Client: A lone tyrosine stands among the leucines of a mostly helical site on SWR1-complex protein 7 from Saccharomyces cerevisiae. What would suit that surface?

The target sequence is: MDCPSNVVLLLLQLVLQRQQTLAHRDKSVDLQTLLKDPVIDNDVLVEFKTHKLVQLYGPQYCRDISLRGLKTMVTDIFANGIPKNAQSSGNDQPVTVVDLANYYYMQRINELQNTELPQLKEALLTRLEHMI

The starting minibinder is: SEELLAQKKEYAKDDPTLQAMYEFIKRSGKASEEDLKEFVELFKKKYDANKEISGIEKFYDKYLN

Predicted complex (target, then binder):
Amino acid sequence: MDCPSNVVLLLLQLVLQRQQTLAHRDKSVDLQTLLKDPVIDNDVLVEFKTHKLVQLYGPQYCRDISLRGLKTMVTDIFANGIPKNAQSSGNDQPVTVVDLANYYYMQRINELQNTELPQLKEALLTRLEHMI
Amino acid sequence: SEELLAQKKEYAKDDPTLQAMYEFIKRSGKASEEDLKEFVELFKKKYDANKEISGIEKFYDKYLN
């Protein structure tokens, strides 16, 4: 999947938030079941499509995505899964949206802290050296 | 250029290396207008990256822990 990691993380955050809202509003709905097989509805779709990260940095197919397309994207994310050493619940439990969000959170933080920010710091230091 | 220096101070406040660069630029008086604009752009990019980290960490604290 060619989607930027911050856009994938955003999607997982919105999906997780939606499941918690649905389970809070309707106590007959089991949150743990939703975390394994989340409801992807129009509220998630609208919030995702209109989000600044998607509008500014998302690929074209995310900005124009349909509800069916969004459901497919989430299904693909679950099918790809996470490395087994990254699962907190071990190998005998289904992957949840929490597991996926935590995995992509770790990946995005690592990219920012260990690659993007050091590159910006080095660029600033190089420019300062040219002023001296 | 006072506005540019204020923006640099805001963007640099959480990084000791950037803070030192800000103080040097402020005291030197040697930076051209183009140099100051380039520094503001780089500081803004770093500020935006830190803001993204802060937003991601806030979500993590609320929903993943």
């Amino acid at each position: 999947m060619d989607c930027p990691s911050n856009v994938v993380l955003l999607l997982l955050q919105l999906v997780l938030q939606r499941q918690q809202t649905l389970a809070h509003r309707d106590k007959s709905v089991d949150l743990q079941t939703l975390l394994k097989d989340p409801v992807i509805d129009n509220d998630v779709l609208v919030e995702f499509k209109t989000h600044k990260l998607v509008q500014l940095y998302g690929p074209q197919y995310c900005r124009d995505i349909s509800l069916r397309g969004l459901k497919t994207m989430v299904t693909d994310i679950f099918a790809n899964g996470i490395p087994k050493n990254a699962q907190s619940s071990g190998n005998d439990q289904p992957v949840t949206v929490v597991d996926l969000a935590n995995y992509y959170y770790m990946q995005r933080i690592n990219e920012l802290q260990n690659t993007e920010l050091p590159q910006l710091k080095e660029a600033l230091l190089t420019r300062l050296e040219h002023m001296i | 250029s006072e506005e540019l220096l204020a923006q640099k101070k805001e963007y640099a406040k959480d990084d000791p290396t950037l803070q030192a660069m800000y103080e040097f630029i402020k005291r030197s008086g040697k930076a051209s207008e183009e140099d100051l604009k380039e520094f503001v752009e780089l500081f803004k990019k770093k500020y935006d990256a830190n803001k993204e980290i802060s937003g991601i960490e806030k979500f993590y604290d609320k929903y993943l822990n």

Consultant: The structures are model-generated and the binding effects are predicted from them, so neither is measured. The starting binder, our first baseline, has no reliable placement on the target. Each design edits the baseline, meaning the best binder so far.

Client: What comes of changing the binder's aspartate 35 to leucine and phenylalanine 59 to histidine?

Consultant: The modelled interaction stays just as poor. Both edits lie in helix 3, but the binder still finds no convincing position, so there are no contacts to interpret. Neither is kept.

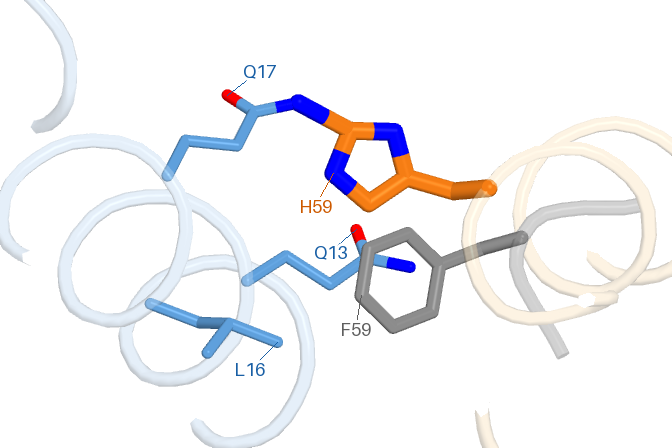
Phenylalanine 59 to histidine, with the old side chain gray, the new one orange, and target Gln13, Leu16 and Gln17 blue. Only one of the repeated predictions is pictured each time, with dashes for its possible hydrogen bonds; the text follows the consensus of the predictions, so the two can differ.

Client: How about lysine 46 to arginine with isoleucine 56 to leucine?

Consultant: The modelled interaction gets stronger, and this becomes the baseline. The binder now settles with helix 3 against the target. Its Leu56 nestles among target Leu9, Tyr105, Arg108 and Ile109, while its Arg46 only grazes target Leu117 and Leu120. Leucine favors helices more than isoleucine and branches farther from the backbone, which may help here, but the edits came together and neither can take sole credit.

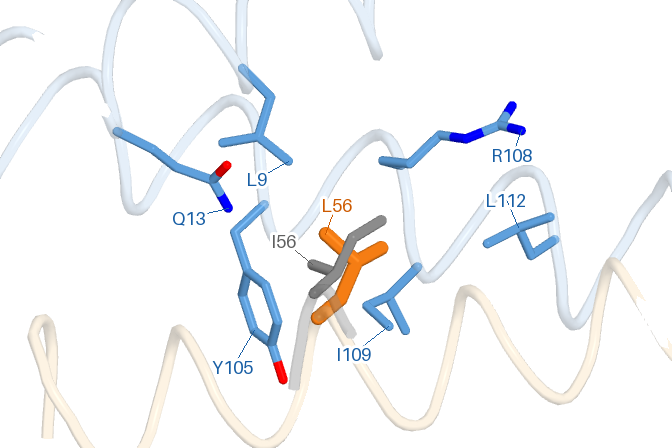
Isoleucine 56 to leucine, with target Leu9, Tyr105, Arg108 and Ile109.

Client: And isoleucine 53 to phenylalanine?

Consultant: That leaves the modelled interaction about the same. In helix 3, the ring keeps isoleucine's contacts with target Ile109 and Leu112 and adds Gln113, which binder helix 1 now reaches too. Contacts with target Gln20, Leu117 and Leu124 are lost elsewhere, perhaps cancelling the gain. The baseline keeps Ile53.

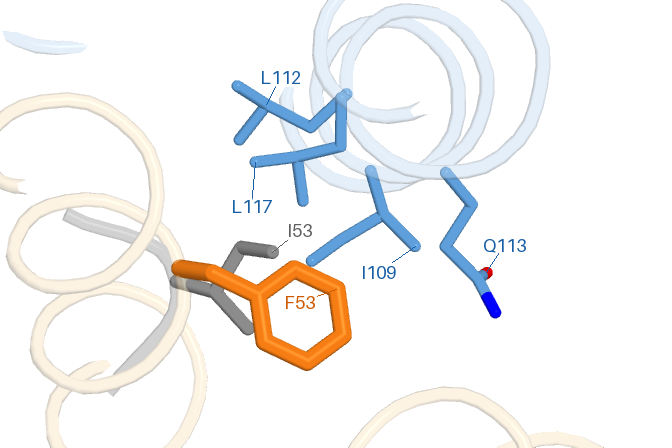
Isoleucine 53 to phenylalanine, beside target Ile109, Leu112, Gln113 and Leu117.

Client: What does phenylalanine 39 to leucine do?

Consultant: It makes the modelled interaction far stronger and joins the baseline. From helix 3, phenylalanine touched target Leu124, Arg127, Leu128 and Met131, whereas leucine keeps only Leu128 and Met131. But helix 2 gains: binder Leu18, Met21 and Ile25 now reach target Leu125, Glu129 and Ile132, respectively. The smaller side chain plausibly lets that neighboring helix settle closer.

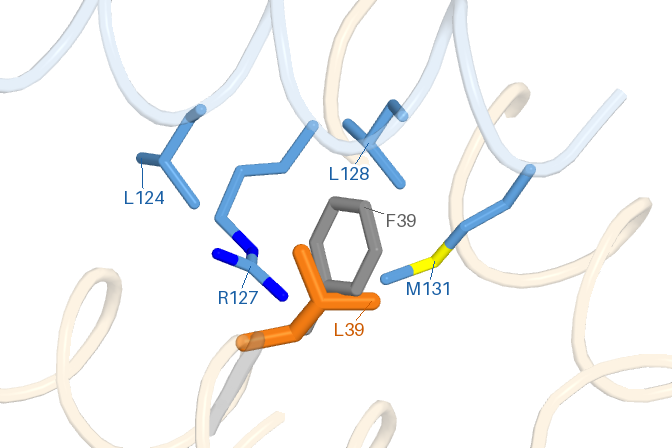
Phenylalanine 39 to leucine, with target Leu124, Arg127, Leu128 and Met131.

Client: What about methionine 21 to phenylalanine and alanine 31 to tyrosine?

Consultant: The modelled interaction probably gets weaker, so neither is kept. Binder Met21 lies against target Leu128 and Glu129. The ring adds Leu125 and Ile132, but binder Ile25 loses target Ile132 and binder Glu38 loses target Arg127, so it may simply displace useful packing. In the binder's loop, residue 31 only brushes target Met131 either way.

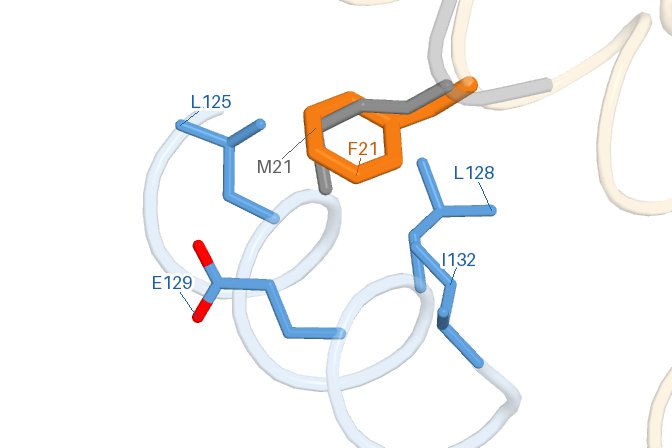
Methionine 21 to phenylalanine, near target Leu125, Leu128, Glu129 and Ile132.

Client: And methionine 21 to tyrosine with arginine 46 to isoleucine?

Consultant: This pair weakens the modelled interaction, and the baseline stands. Binder Tyr21 keeps target Leu128 and trades Glu129 for Leu124 and Leu125, the very leucines that binder Leu18 now loses. Binder Ile46 rests on target Leu117, Leu120 and Lys121, more fully engaged than arginine was. The tyrosine may crowd out Leu18, though its effect isn't isolated.

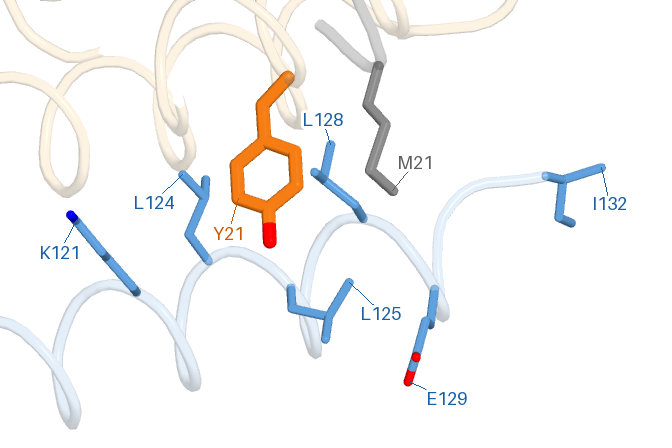
Methionine 21 to tyrosine, with target Leu124, Leu125, Leu128 and Glu129.

Client: Suppose methionine 21 to tyrosine and arginine 46 to isoleucine come with tyrosine 60 to asparagine?

Consultant: Again the modelled interaction is weaker than the baseline's. In helix 3, binder Asn60 touches target Tyr105, as the tyrosine did. Binder Ile46 sits as in the previous design, Tyr21 covers target Leu124 and Leu128, and binder Leu18 again loses its leucine partners. Nothing carries forward.

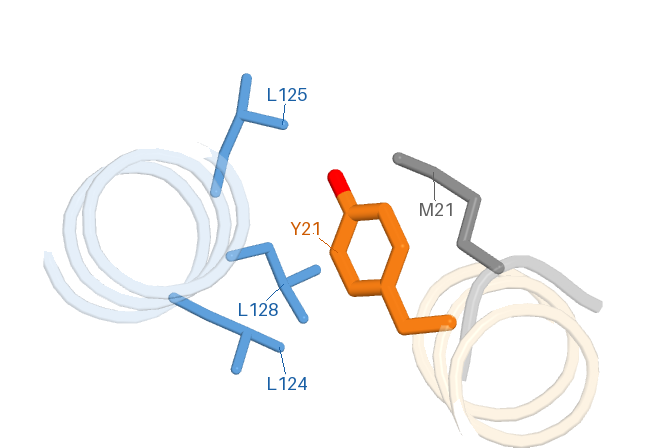
Methionine 21 to tyrosine, with the old binder overlaid on the new pose beside target Leu124, Leu125 and Leu128.

Client: What happens with methionine 21 to glutamine alone?

Consultant: The modelled interaction gets weaker, so methionine stays. Glutamine holds target Leu128 but gives up Glu129. Binder Ile25 and Glu38 also lose target Ile132 and Arg127, despite gains elsewhere. Glutamine has a similar length, which suggests that its polar amide suits this greasy patch less well than methionine's nonpolar end.

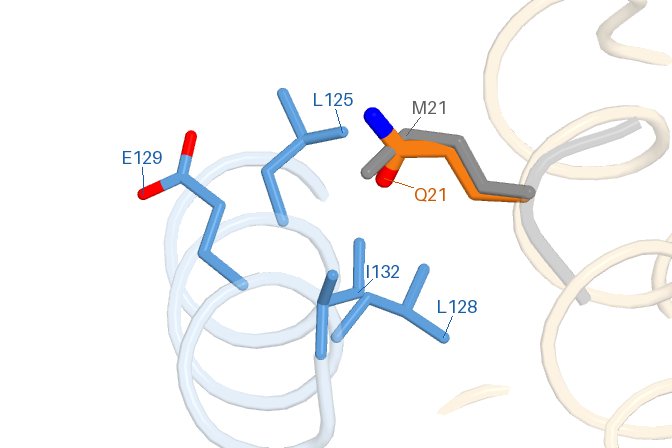
Methionine 21 to glutamine, near target Leu125, Leu128, Glu129 and Ile132.

Client: And leucine 18 to glutamine?

Consultant: A far weaker modelled interaction results, and the edit is dropped. Binder Leu18 lay against target Leu124 and Leu125, while glutamine makes no lasting contact. The salt bridge from binder Asp15 to target Lys121 also goes, along with helix 2 contacts to target Glu129 and Ile132. The leucine appears to be a hydrophobic anchor for that helix.

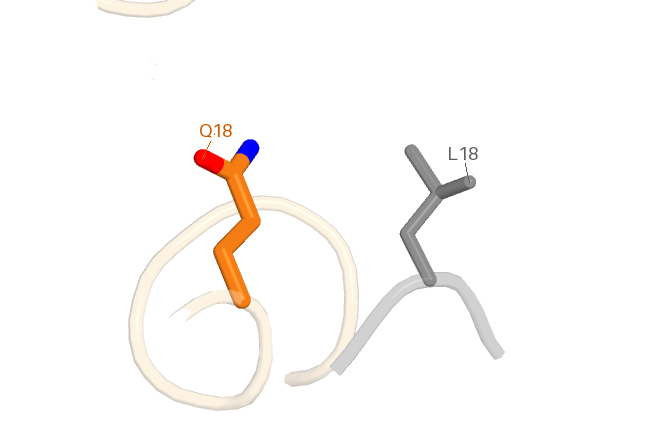
Leucine 18 to glutamine, with the old binder overlaid on the new pose and no target residue near enough to draw.

Client: How does leucine 64 to phenylalanine fare?

Consultant: There is little change in the modelled interaction. At the end of helix 3, either side chain meets target Val98, Ala101 and Asn102, but the ring loses Tyr105. Binder Met21 and Phe59 gain contacts, while binder Tyr63 loses target Gln20. It looks like an even trade, and Leu64 stays.

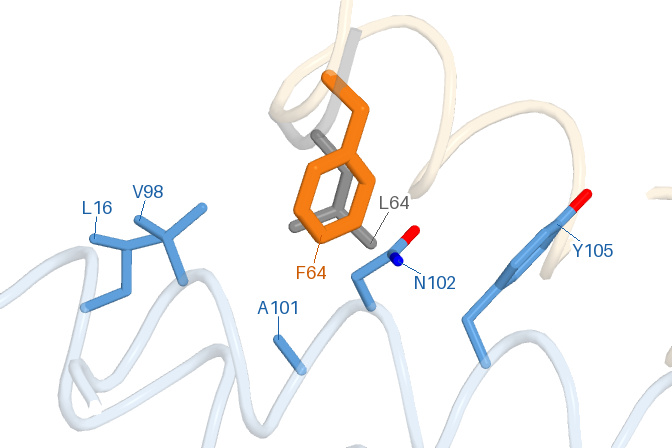
Leucine 64 to phenylalanine, with target Val98, Ala101, Asn102 and Tyr105.

Client: What about lysine 8 to methionine, methionine 21 to glutamine and serine 54 to asparagine?

Consultant: The modelled interaction holds roughly level, and the baseline is unchanged. Binder positions 8 and 54, in helices 1 and 3, have no consistent target contact before or after. Binder Gln21 keeps only target Leu128, binder Leu18 loses its partners, and new contacts form at target Arg127 and Met131. The contacts don't clearly explain why glutamine is tolerated here.

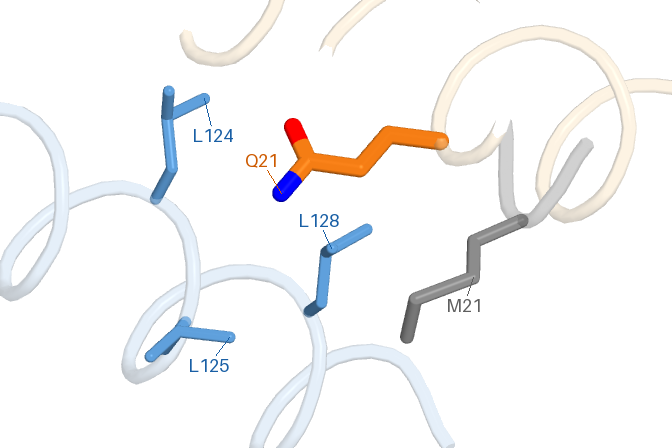
Methionine 21 to glutamine, with the old binder overlaid on the new pose beside target Leu124, Leu125 and Leu128.

Client: And methionine 21 to asparagine, leucine 56 to isoleucine and tyrosine 60 to arginine?

Consultant: Together they weaken the modelled interaction, so none is kept. Binder Asn21 retains target Leu128 but loses Glu129. Binder Ile56 has the same partners as leucine, and Arg60 adds a hydrogen bond to target Tyr105, which binder Leu64 no longer touches. A short polar residue at 21 or the altered branching at 56 could be responsible.

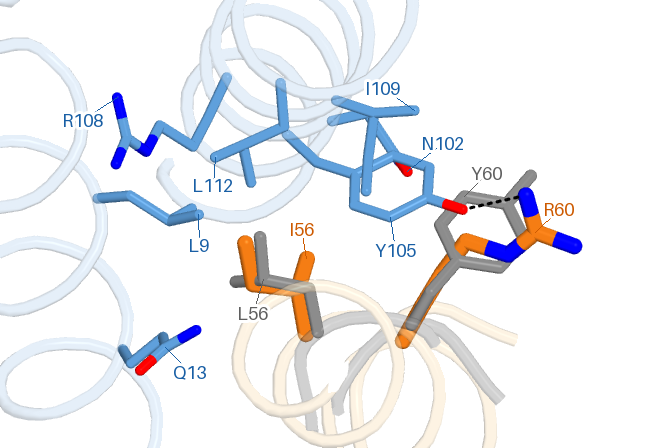
Leucine 56 to isoleucine and tyrosine 60 to arginine, with target Leu9, Asn102, Tyr105, Arg108 and Ile109.

Client: What if methionine 21 to glutamine comes with glutamate 57 to lysine?

Consultant: The modelled interaction is much as before, and the baseline stays. Binder Gln21 again touches only target Leu128. In helix 3, binder residue 57 skims target Tyr105 and Gln113 with either charge, and as lysine it skims Ile109 too. Such light contact doesn't explain why glutamine's cost disappears.

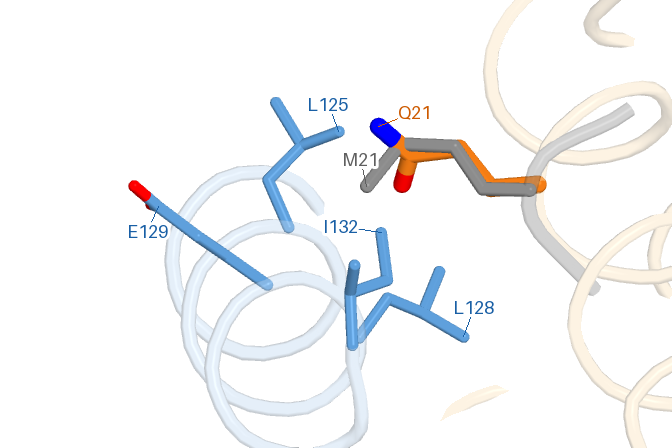
Methionine 21 to glutamine, beside target Leu125, Leu128, Glu129 and Ile132.

Client: And methionine 21 to glutamine with tyrosine 60 to arginine?

Consultant: No real shift appears in the modelled interaction, so neither is adopted. Binder Arg60 lies against target Tyr105 as tyrosine did, and binder Gln21 again loses target Glu129. Since glutamine alone fared worse, arginine may compensate, though the contacts don't show how.

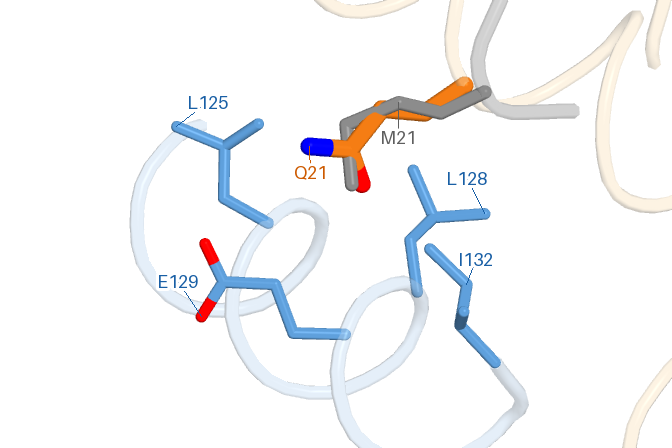
Methionine 21 to glutamine, with target Leu125, Leu128, Glu129 and Ile132.

Client: What comes of serine 32 to threonine, leucine 39 to phenylalanine and lysine 45 to glutamate?

Consultant: The modelled interaction gets far weaker, and the edits are discarded. The binder no longer has a dependable placement. Previously its Leu39 met target Leu128 and Met131, its Lys45 in helix 3 lay on target Leu120, and its loop residue Ser32 had no regular partner. Restoring the bulky ring probably hurts, but an earlier baseline docked with Phe39, so the other edits may contribute.

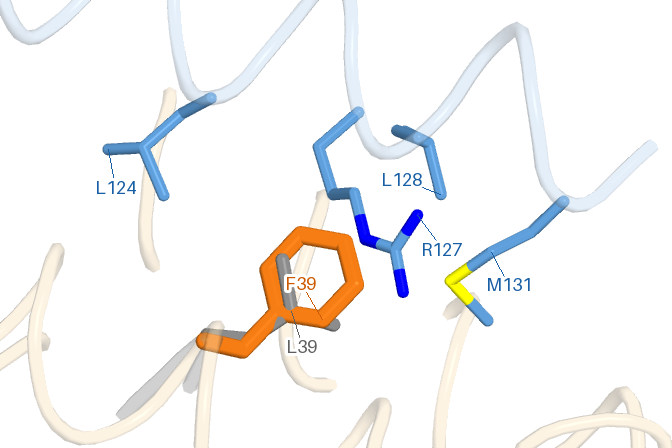
Leucine 39 to phenylalanine, with target Leu124, Arg127, Leu128 and Met131.

Client: How about isoleucine 25 to valine, aspartate 35 to glutamate and tyrosine 60 to histidine?

Consultant: These strengthen the modelled interaction and enter the baseline. In helix 2, binder Val25 keeps target Leu128 and Met131 but releases Ile132. Binder Glu35 touches target Met131 as aspartate did, and binder Leu39 gains target Arg127. Binder His60 still sets a ring against target Tyr105 and adds a hydrogen bond to target Asn102. That bond is a plausible contributor, but no design separates these edits.

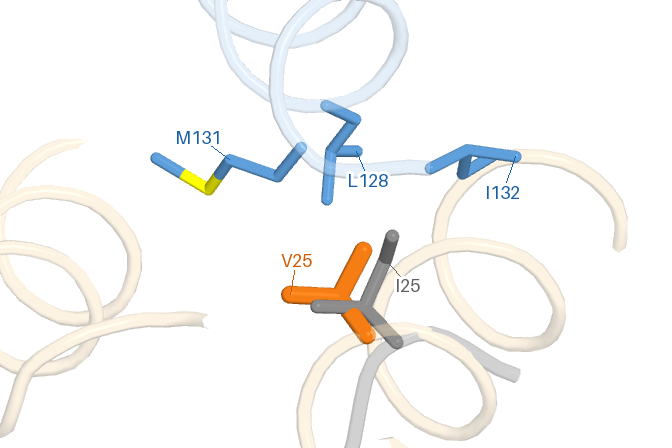
Isoleucine 25 to valine, with target Leu128, Met131 and Ile132.

Client: Which design is best overall?

Consultant: The one just described: SEELLAQKKEYAKDDPTLQAMYEFVKRSGKASEEELKELVELFKKRYDANKEISGLEKFHDKYLN

It carries Val25, Glu35, Leu39, Arg46, Leu56 and His60. Its modelled interaction is far stronger than the starting binder's, though confidence in the predicted interface is only moderate.

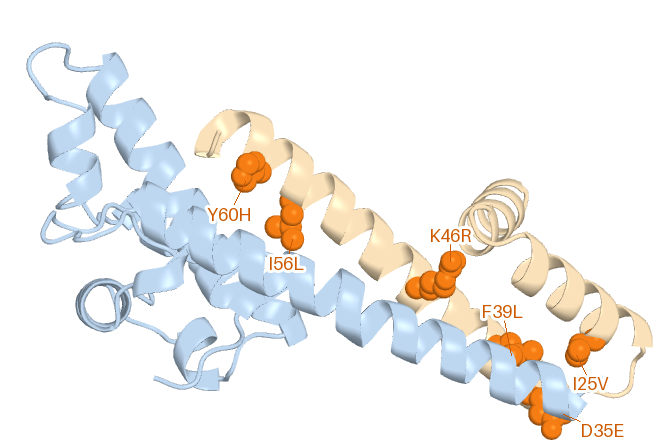
The whole final complex, with the target pale blue, the binder pale orange and side chains that differ from the start as orange spheres.

Client: So what does this target want from a binder?

Consultant: The predictions favor a long, largely hydrophobic face on helix 3. Binder Ile53, Leu56, His60 and Leu64 cover the stretch around target Tyr105 and Ile109, with position 60 suited by a ring that can also hydrogen bond. The binder's aromatic Phe59 and Tyr63 cover target Gln13 through Gln20, and its Leu39, Leu42 and Phe43 meet the patch around target Leu124 and Leu128.

Helix 2 shares that patch, where the predictions favor leucine at binder position 18, flexible methionine at 21 and a modest aliphatic residue at 25. Salt bridges add to the packing, from binder Asp15, Glu38 and Glu52 to target Lys121, Arg127 and Arg108, respectively.

They argue most strongly against phenylalanine at binder position 39 and glutamine at 18. At 21, designs with rings or asparagine tend to fare worse, and glutamine breaks even only alongside other edits. Phenylalanine at 53 or 64 brings no predicted gain. What the predictions favor is side chains sized to let both helices rest on the target together.